The target is a YCII-related domain-containing protein from Sporidiobolaceae.

Target sequence: MLSLARPLARTSGLCLAQPARLSRRFPTSPVLRSFSMSASSAQKHNPWAEQLPKPADQLNSYLASLPDFAEGSKRMSIRPKHLEHAAEGFKLGWIVQAGATFADDSRTQMTGSWFLLREESLEKARARLAQDVYATDGAWDMSRATITPVAIAKH

Starting nanobody, numbered sequentially rather than by an antibody scheme: QVQLVESGGGVVQPGRSLRLSCAASGSNFILVTMGWYRQAPGKQRELVASISSSTGSTNYADSVKGRFTISRDNSKNTMYLQMNSLKPEDTAVYYCYADVLRIYSSGLLVLEDYWGQGTQVTVSS

Backbone model:
């Protein structure tokens, strides 16, 4: 499970218990050549913030395993943006649950991510995951990703 | 609960050094990764350096390689950032960061991210 599974608790300052000190609102205005470009064109698209095509409970479910590159993975440099983006996916219902995978039971070395996500088809599930900043910016090795249609058991 | 407390920020002239500290405190958690991020006015928060709890492996932003050194003292759950040859472009709020597995009373392990309050580093003549 990603720590962003609780975006309101973390981003509300609950973990910090401090007003406004660690505002989770980051400046998004990167320095670009020809500063006539809008700040929004410089931001990474968040695939998890797109409008659902139908209610989440009418979408199919997929279980994805998303290994990091074995060498040179950029997970840590991208992680804050990924967590921010994924929080929208949990909120809107694209992401049912997600978390990190680990090398062994000590759980001190992350090796990738797993996702239980909603989408219309396997092809669309892969396409959506491929747009995540972890995929586009060099954390996940999508050539090793596996995505399987699943049914979620009722309890 | 887990708390991260950073210290060591300040105002220095270009070419000088600072050392940041971050202490992790609390109970019922396993550290996975610790690191430093920084945010300058008008910019996005960016990774400066990180260190793995299991291997001590380090990762540095290209802009700080050779000038900054991340380290940690396992006995104190504390990490350090030695910042040498500081430049005006290093001016930012520096945030301590940790990925932890929090251990709940049920035995459930939950991956959570924690941030410090931030400490200002200003490099100016």
């Amino acid at each position: 499970m990603l720590s962003l599974a609780r975006p309101l608790a973390r981003t509300s300052g609950l973990c910090l218990a401090q007003p406004a000190r660690l505002s989770r609102r980051f400046p998004t205005s990167p320095v670009l050549r020809s500063f006539s470009m809008s700040a929004s064109s410089a931001q990474k698209h968040n695939p998890w913030a797109e409008q659902l095509p139908k209610p989440a409970d009418q979408l199919n479910s997929y279980l994805a395993s998303l290994p990091d590159f074995a060498e040179g993975s950029k997970r840590m440099s991208i992680r804050p943006k990924h967590l921010e983006h994924a929080a929208e996916g949990f909120k809107l219902g694209w992401i049912v649950q997600a978390g990190a995978t680990f090398a062994d039971d000590s759980r001190t070395q992350m090796t990738g991510s797993w996702f239980l996500l909603r989408e219309e088809s396997l092809e669309k599930a892969r396409a959506r995951l491929a747009q995540d900043v972890y995929a586009t910016d060099g954390a996940w090795d999508m050539s090793r990703a596996t995505i399987t249609p699943v049914a979620i058991a009722k309890h | 609960q887990v708390q991260l407390v950073e210290s060591g920020g300040g105002v220095v002239q270009p070419g000088r050094s600072l050392r940041l500290s971050c202490a992790a405190s609390g109970s019922n958690f396993i550290l996975v990764t610790m690191g430093w991020y920084r945010q300058a006015p008008g910019k996005q928060r960016e990774l400066v350096a990180s260190i793995s709890s299991s291997t001590g492996s380090t990762n540095y932003a290209d802009s700080v390689k050779g000038r900054f050194t991340i380290s940690r003292d396992n006995s104190k759950n504390t990490m350090y950032l030695q910042m040498n040859s500081l430049k005006p472009e290093d001016t930012a709020v520096y945030y301590c960061y940790a990925d932890v597995l929090r251990i709940y009373s049920s035995g459930l392990l939950v991956l959570e991210d924690y941030w410090g309050q931030g400490t200002q580093v200003t490099v100016s003549s």

All structures and effects on binding described here are a model's informed guesses, computed rather than measured.

In the starting nanobody, the first parent, CDR1 residue I30 grazes target T108, while CDR3 residue L111 rests against target A100 and M110. What follows from the swaps I30Q and L111Y?

Result: The mutant is predicted to bind far more weakly, and the model cannot place it reliably. Tyrosine may be too bulky for the leucine's nonpolar site, though I30Q could share the blame.

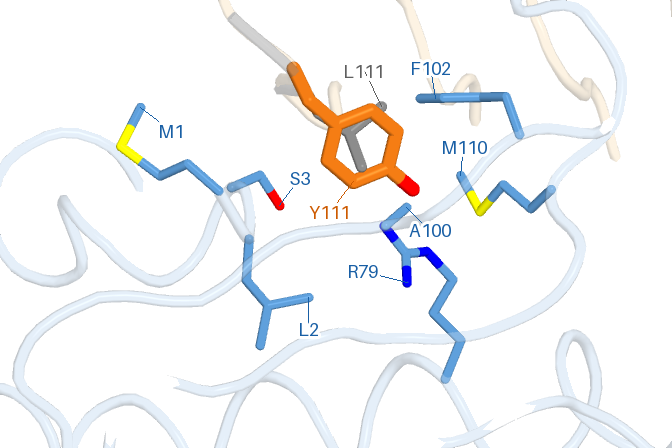
L111Y near target A100, F102 and M110, with the old side chain gray, the new one orange and target residues blue. Dashes in these pictures mark polar contacts in a single prediction; a bond that most other predictions lack is treated as absent in the text.

What if the same L111 is swapped as L111E, together with S53N at a CDR2 serine that only brushes target T108?

Result: Predicted affinity falls steeply, and no dependable binding arrangement emerges. A carboxylate is probably a poor partner for target A100 and M110, but the two swaps are not separated.

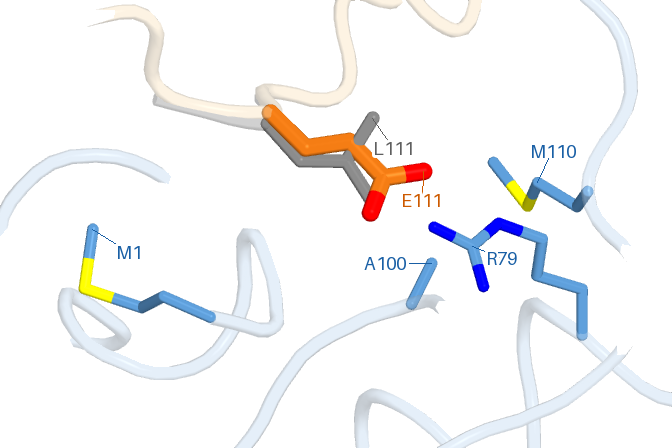
L111E beside target R79, A100 and M110.

Y97, in the binder's CDR3, lies against target M76 and R79 and hydrogen-bonds to the arginine. How does Y97V fare alongside I30N, at the fringe of target T108?

Result: This mutant scores far below the parent, with its position on the target uncertain. Valine has neither tyrosine's reach nor its hydroxyl, a plausible cause, although I30N may contribute.

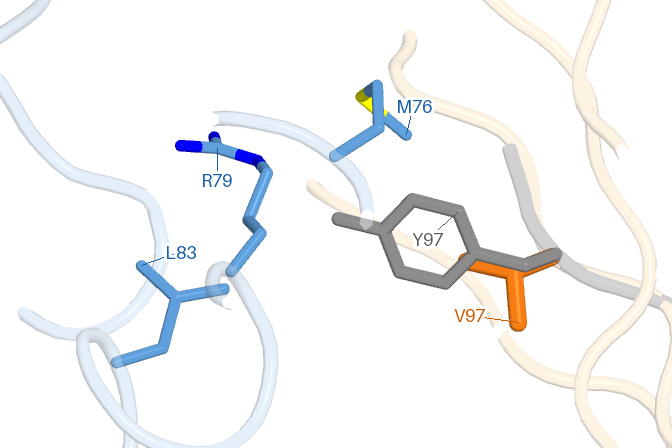
Y97V with target M76, R79 and L83.

Y97T puts a threonine at that same site by target M76 and R79. What happens when it comes with S52T, at a CDR2 serine just touching target T108?

Result: The pair is predicted to be very damaging, and the complex is poorly defined. Threonine has a hydroxyl, but is probably too short to cover what the tyrosine covers. Neither swap is isolated here.

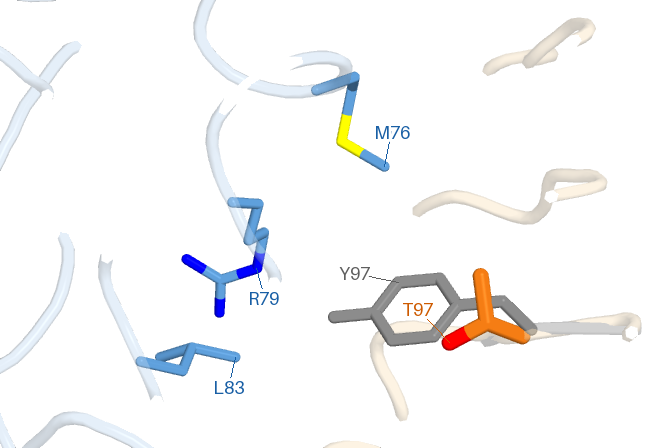
Y97T with target M76, R79 and L83.

The binder's CDR3 residue D99 forms a salt bridge with target R79 and also contacts target M110. What does D99L do?

Result: Predicted affinity rises, and this mutant becomes the parent. L99 nestles among target M76, R79 and M110, and as the binder shifts, its D113 takes up the salt bridge to R79. Gaining nonpolar contact while keeping the arginine paired seems to outweigh the losses: binder V32 and S54 give up their contact and hydrogen bond, respectively, with target T108, and binder L111 leaves target M110.

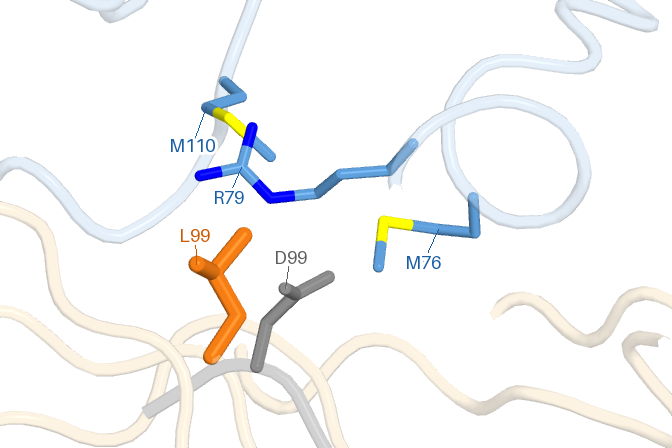
D99L among target M76, R79 and M110.

In CDR1, V32 now touches target M110, while Y114 in CDR3 has no lasting target contact. What comes of V32I with Y114R?

Result: The mutant is predicted to bind more tightly, and both swaps carry forward. In a shifted pose, I32 meets target F102 and binder L111 regains target M110, while binder L99 loses touch with target R79. The extra carbon of isoleucine may suit the aromatic F102. R114 makes no persistent contact either, but the credit cannot be divided.

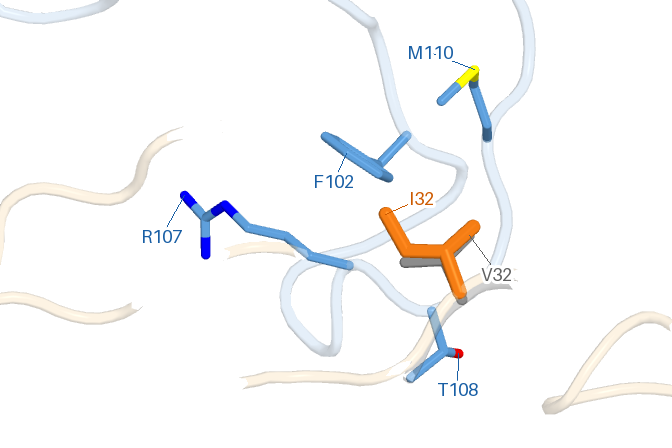
V32I near target F102, T108 and M110.

CDR1 residue T33 leans on target M76, and CDR3 residue D113 holds the salt bridge to target R79. How do T33V and D113W affect the prediction?

Result: Predicted affinity drops sharply, leaving no trustworthy model of the complex. With leucine at binder position 99, removing D113 takes away the acid paired with R79, which may explain the drop. The part played by T33V is unknown.

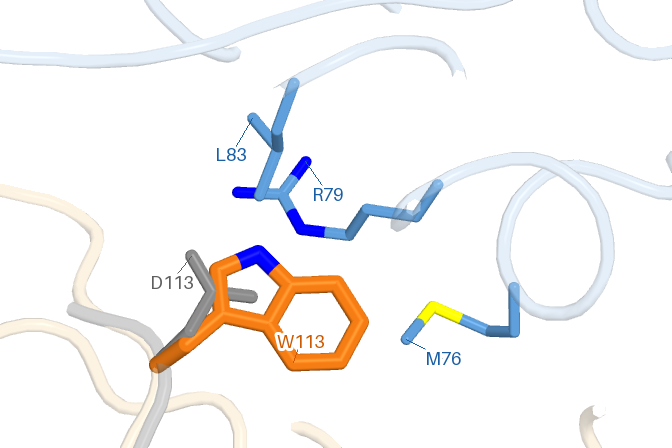
D113W with target M76, R79 and L83.

What about D113W alone, replacing the salt-bridge partner of target R79 while binder T33 stays?

Result: It too scores far below the parent and cannot be placed with confidence. This swap is therefore enough to do the damage in this parent, presumably by leaving R79 without a countercharge.

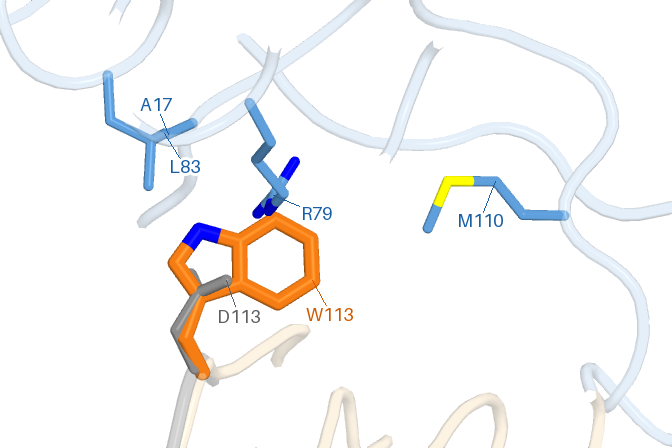
D113W near target R79, L83 and M110.

The binder's L99 sits against target M76 and M110, and N59 in CDR2 skims target S73. What is the effect of N59Y with L99Y?

Result: Much weaker binding is predicted, with no settled pose. An aromatic ring may crowd the space between the target's methionines, though either tyrosine could be responsible.

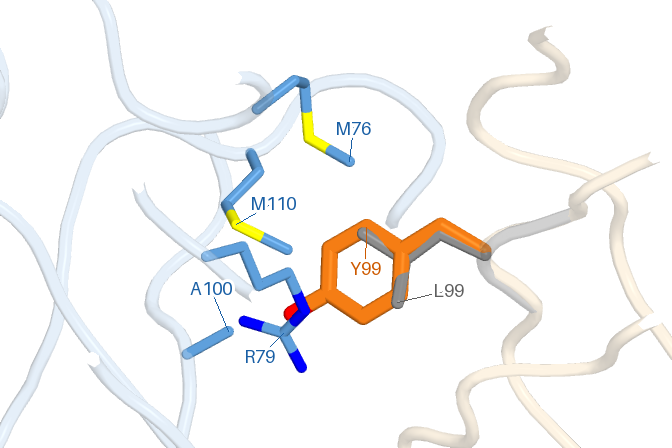
L99Y among target M76, R79, A100 and M110.

L99D returns that same neighbor of target M76 and M110 to aspartate. How does it compare with the parent?

Result: Predicted affinity falls, so leucine stays. D99 keeps contact with target M110 and bridges to R79, but loses M76, and binder D113 loses its own bridge. The shifted binder also brings I32 to target T108, D113 to target L83, and Y97 into a hydrogen bond with R79. The aspartates appear to compete for the arginine, so nonpolar contact is given up with no net gain in charge pairing.

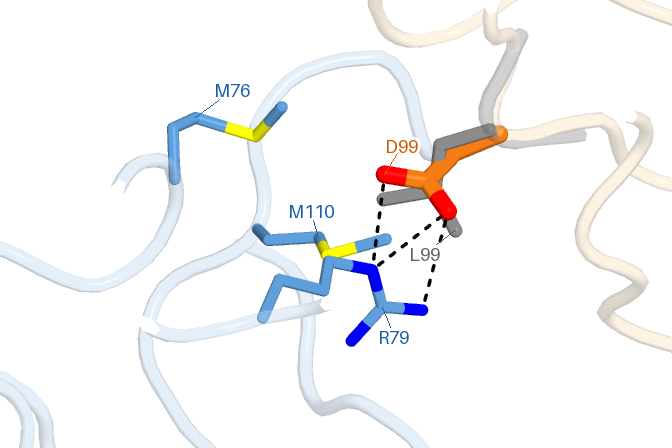
L99D among target M76, R79 and M110.

In CDR3, L101 contacts target F102 and R107, and D113 pairs with target R79. What do L101I and D113Y do together?

Result: They are predicted to be severely damaging, and the binder's placement becomes unreliable. As with D113W in this parent, R79 loses its acidic partner, which is the likely cause. The effect of L101I cannot be separated.

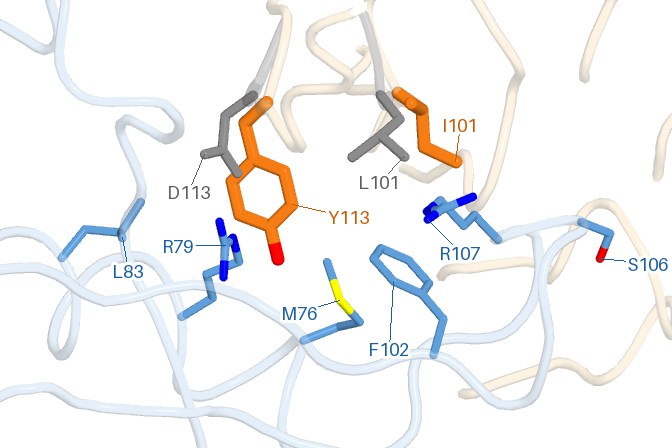
D113Y and L101I with target R79, L83, F102 and R107.

In CDR2, S50 lightly touches target M76, while S54 lies against target T108 and hydrogen-bonds to its backbone. How does a mutant with S50G and S54A fare?

Result: It is predicted to bind much more weakly. G50 still grazes M76, and A54 still meets T108 but cannot form the hydrogen bond. As the pose shifts, target M76 gains binder Y37 and loses binder L99. The missing hydroxyl and glycine's flexibility could both contribute.

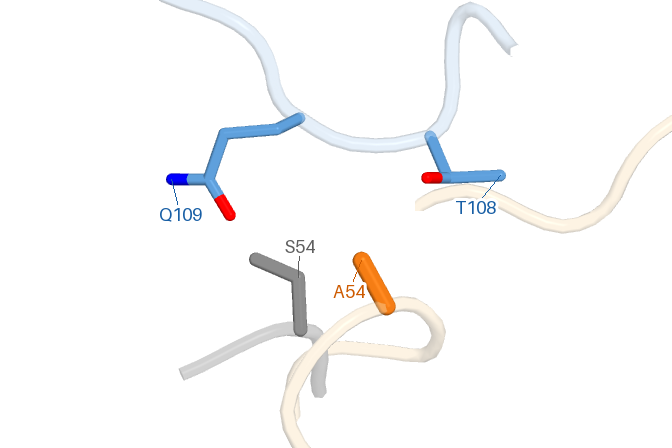
S54A beside target T108 and Q109.

The binder's S52, in CDR2, makes no consistent target contact in this parent. What does S52T do on its own?

Result: The swap is predicted to be tolerated, scoring about level with the parent, and is not kept. T52 makes no consistent contact either, though the modelled pose is different. This hints that Y97T caused the earlier loss with S52T, albeit in another parent.

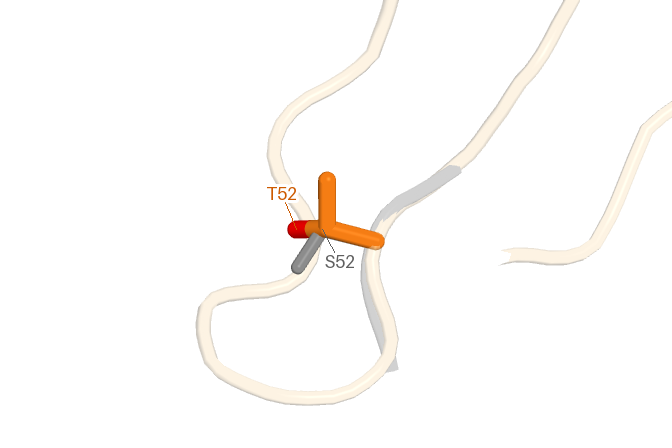
S52T, with no target residue near enough to be drawn.

Binder I32 touches target F102, and binder L101 touches both F102 and target R107. What is expected of I32L with L101E?

Result: Predicted affinity falls a long way. The binder adopts a different pose, in which both residues keep those partners and E101 adds a salt bridge to R107. The contacts do not explain the loss, although a charge beside the nonpolar F102 could be costly.

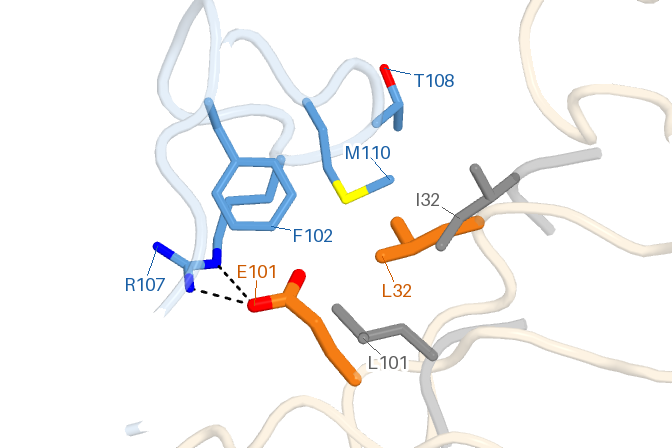
I32L and L101E near target F102, R107, T108 and M110.

What happens when I32W alone replaces that CDR1 isoleucine next to target F102?

Result: The mutant scores far below the parent. W32 lies against target T108 and M110 instead of F102. The binder shifts, its Y97 gaining a hydrogen bond to target R79 and its L99 losing target M76. The large ring probably does not fit where isoleucine does.

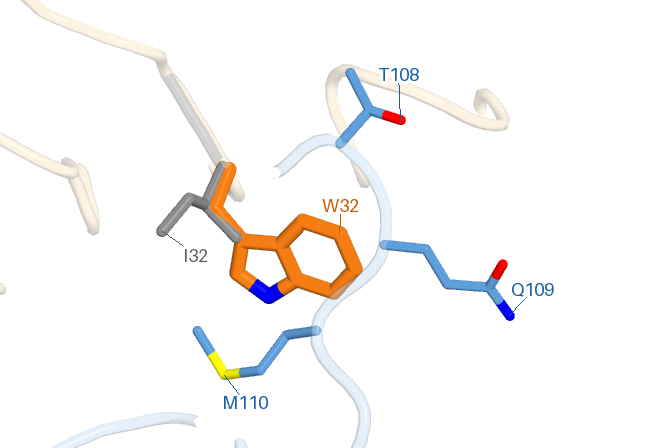
I32W beside target T108, Q109 and M110.

In the binder's CDR3, L111 rests on target M110. What is the outcome of L111G?

Result: A large fall in affinity is predicted, and no convincing pose is found. Glycine removes the nonpolar side chain and may loosen the loop. Taken with the tyrosine and glutamate mutants, this suggests the site favors leucine's size and hydrophobicity.

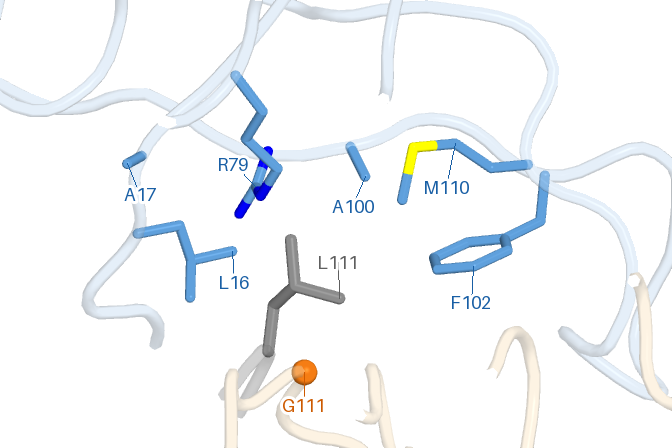
L111G near target A100, F102 and M110.

Binder L99 contacts target M76 and M110, and binder D113 bridges to target R79. What happens when L99D and D113W are made together?

Result: The combination is predicted to be advantageous and becomes the parent, although each swap alone lowers predicted affinity. D99 takes over the bridge to R79 and touches M110, while W113 lies against target L83. In the shifted pose, binder I32 reaches target T108, and binder Y97 contacts and hydrogen-bonds to R79. Once position 99 supplies the acid, position 113 is apparently free to offer a broad nonpolar face.

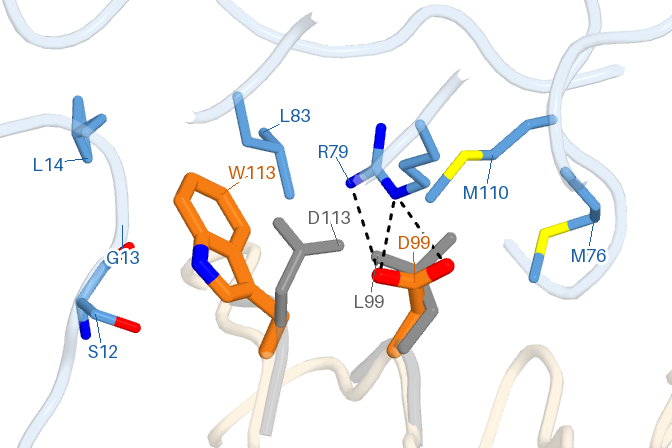
D113W and L99D with target M76, R79, L83 and M110.

In this parent's CDR2, S54 touches target T108 without a hydrogen bond, and T55 has no regular target contact. What do S54A and T55S bring?

Result: The mutant is predicted to bind more weakly and is set aside. The pose shifts, but A54 still touches T108 and S55 stays clear of the target, so the contacts offer no clear reason.

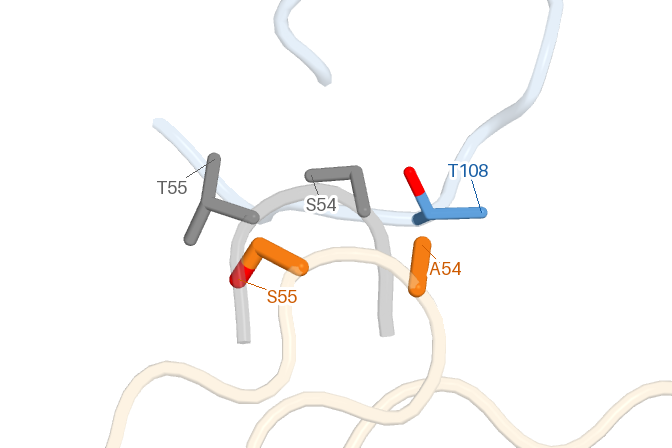
S54A and T55S near target T108.

The best design overall carries V32I, D113W and Y114R, with D99 restored. It has a confidently modelled interface and is predicted to bind far more tightly than the starting nanobody.

Final sequence: QVQLVESGGGVVQPGRSLRLSCAASGSNFILITMGWYRQAPGKQRELVASISSSTGSTNYADSVKGRFTISRDNSKNTMYLQMNSLKPEDTAVYYCYADVLRIYSSGLLVLEWRWGQGTQVTVSS

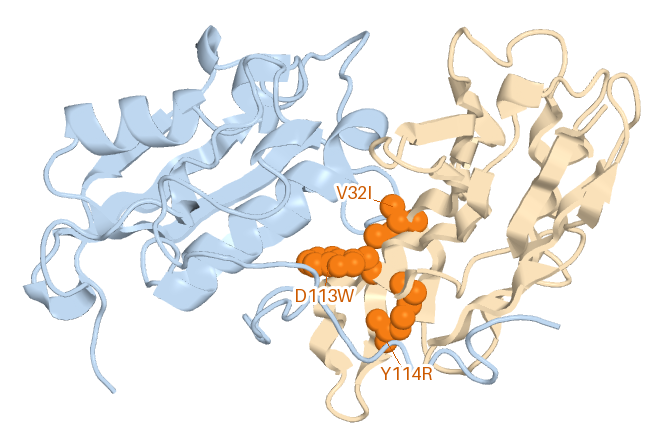
The final complex, with the target pale blue, the binder pale orange and side chains that differ from the start as orange spheres.

Above all, the predictions favor an acidic partner for R79 on the target's helical surface. Aspartate at binder position 99 or 113 can serve, and the best arrangement puts it at 99, with tryptophan at 113 against target L83. Tyrosine at binder position 97 appears to suit both target M76 and R79. Around them, binder T33, L47 and S50 contact target M76, W115 contacts target P80, and Y37 and Q44 hydrogen-bond to the M76 backbone and target K81, respectively; most of these are untested by swaps.

On the target's strands and neighboring loop, the predictions favor medium-sized aliphatic side chains: binder I32 against F102, T108 and M110, binder L111 against A100 and M110, and binder L101 and L109 along R107. Serine at binder position 54, beside target T108, seems worth keeping, though it is never swapped alone.

The predictions argue against leaving target R79 unpaired, putting tryptophan at binder position 32 or stripping L111 down to glycine. Less certainly, because these swaps come in pairs, they also disfavor shortening binder Y97, tyrosine at 99 or 111, and glutamate at 101 or 111.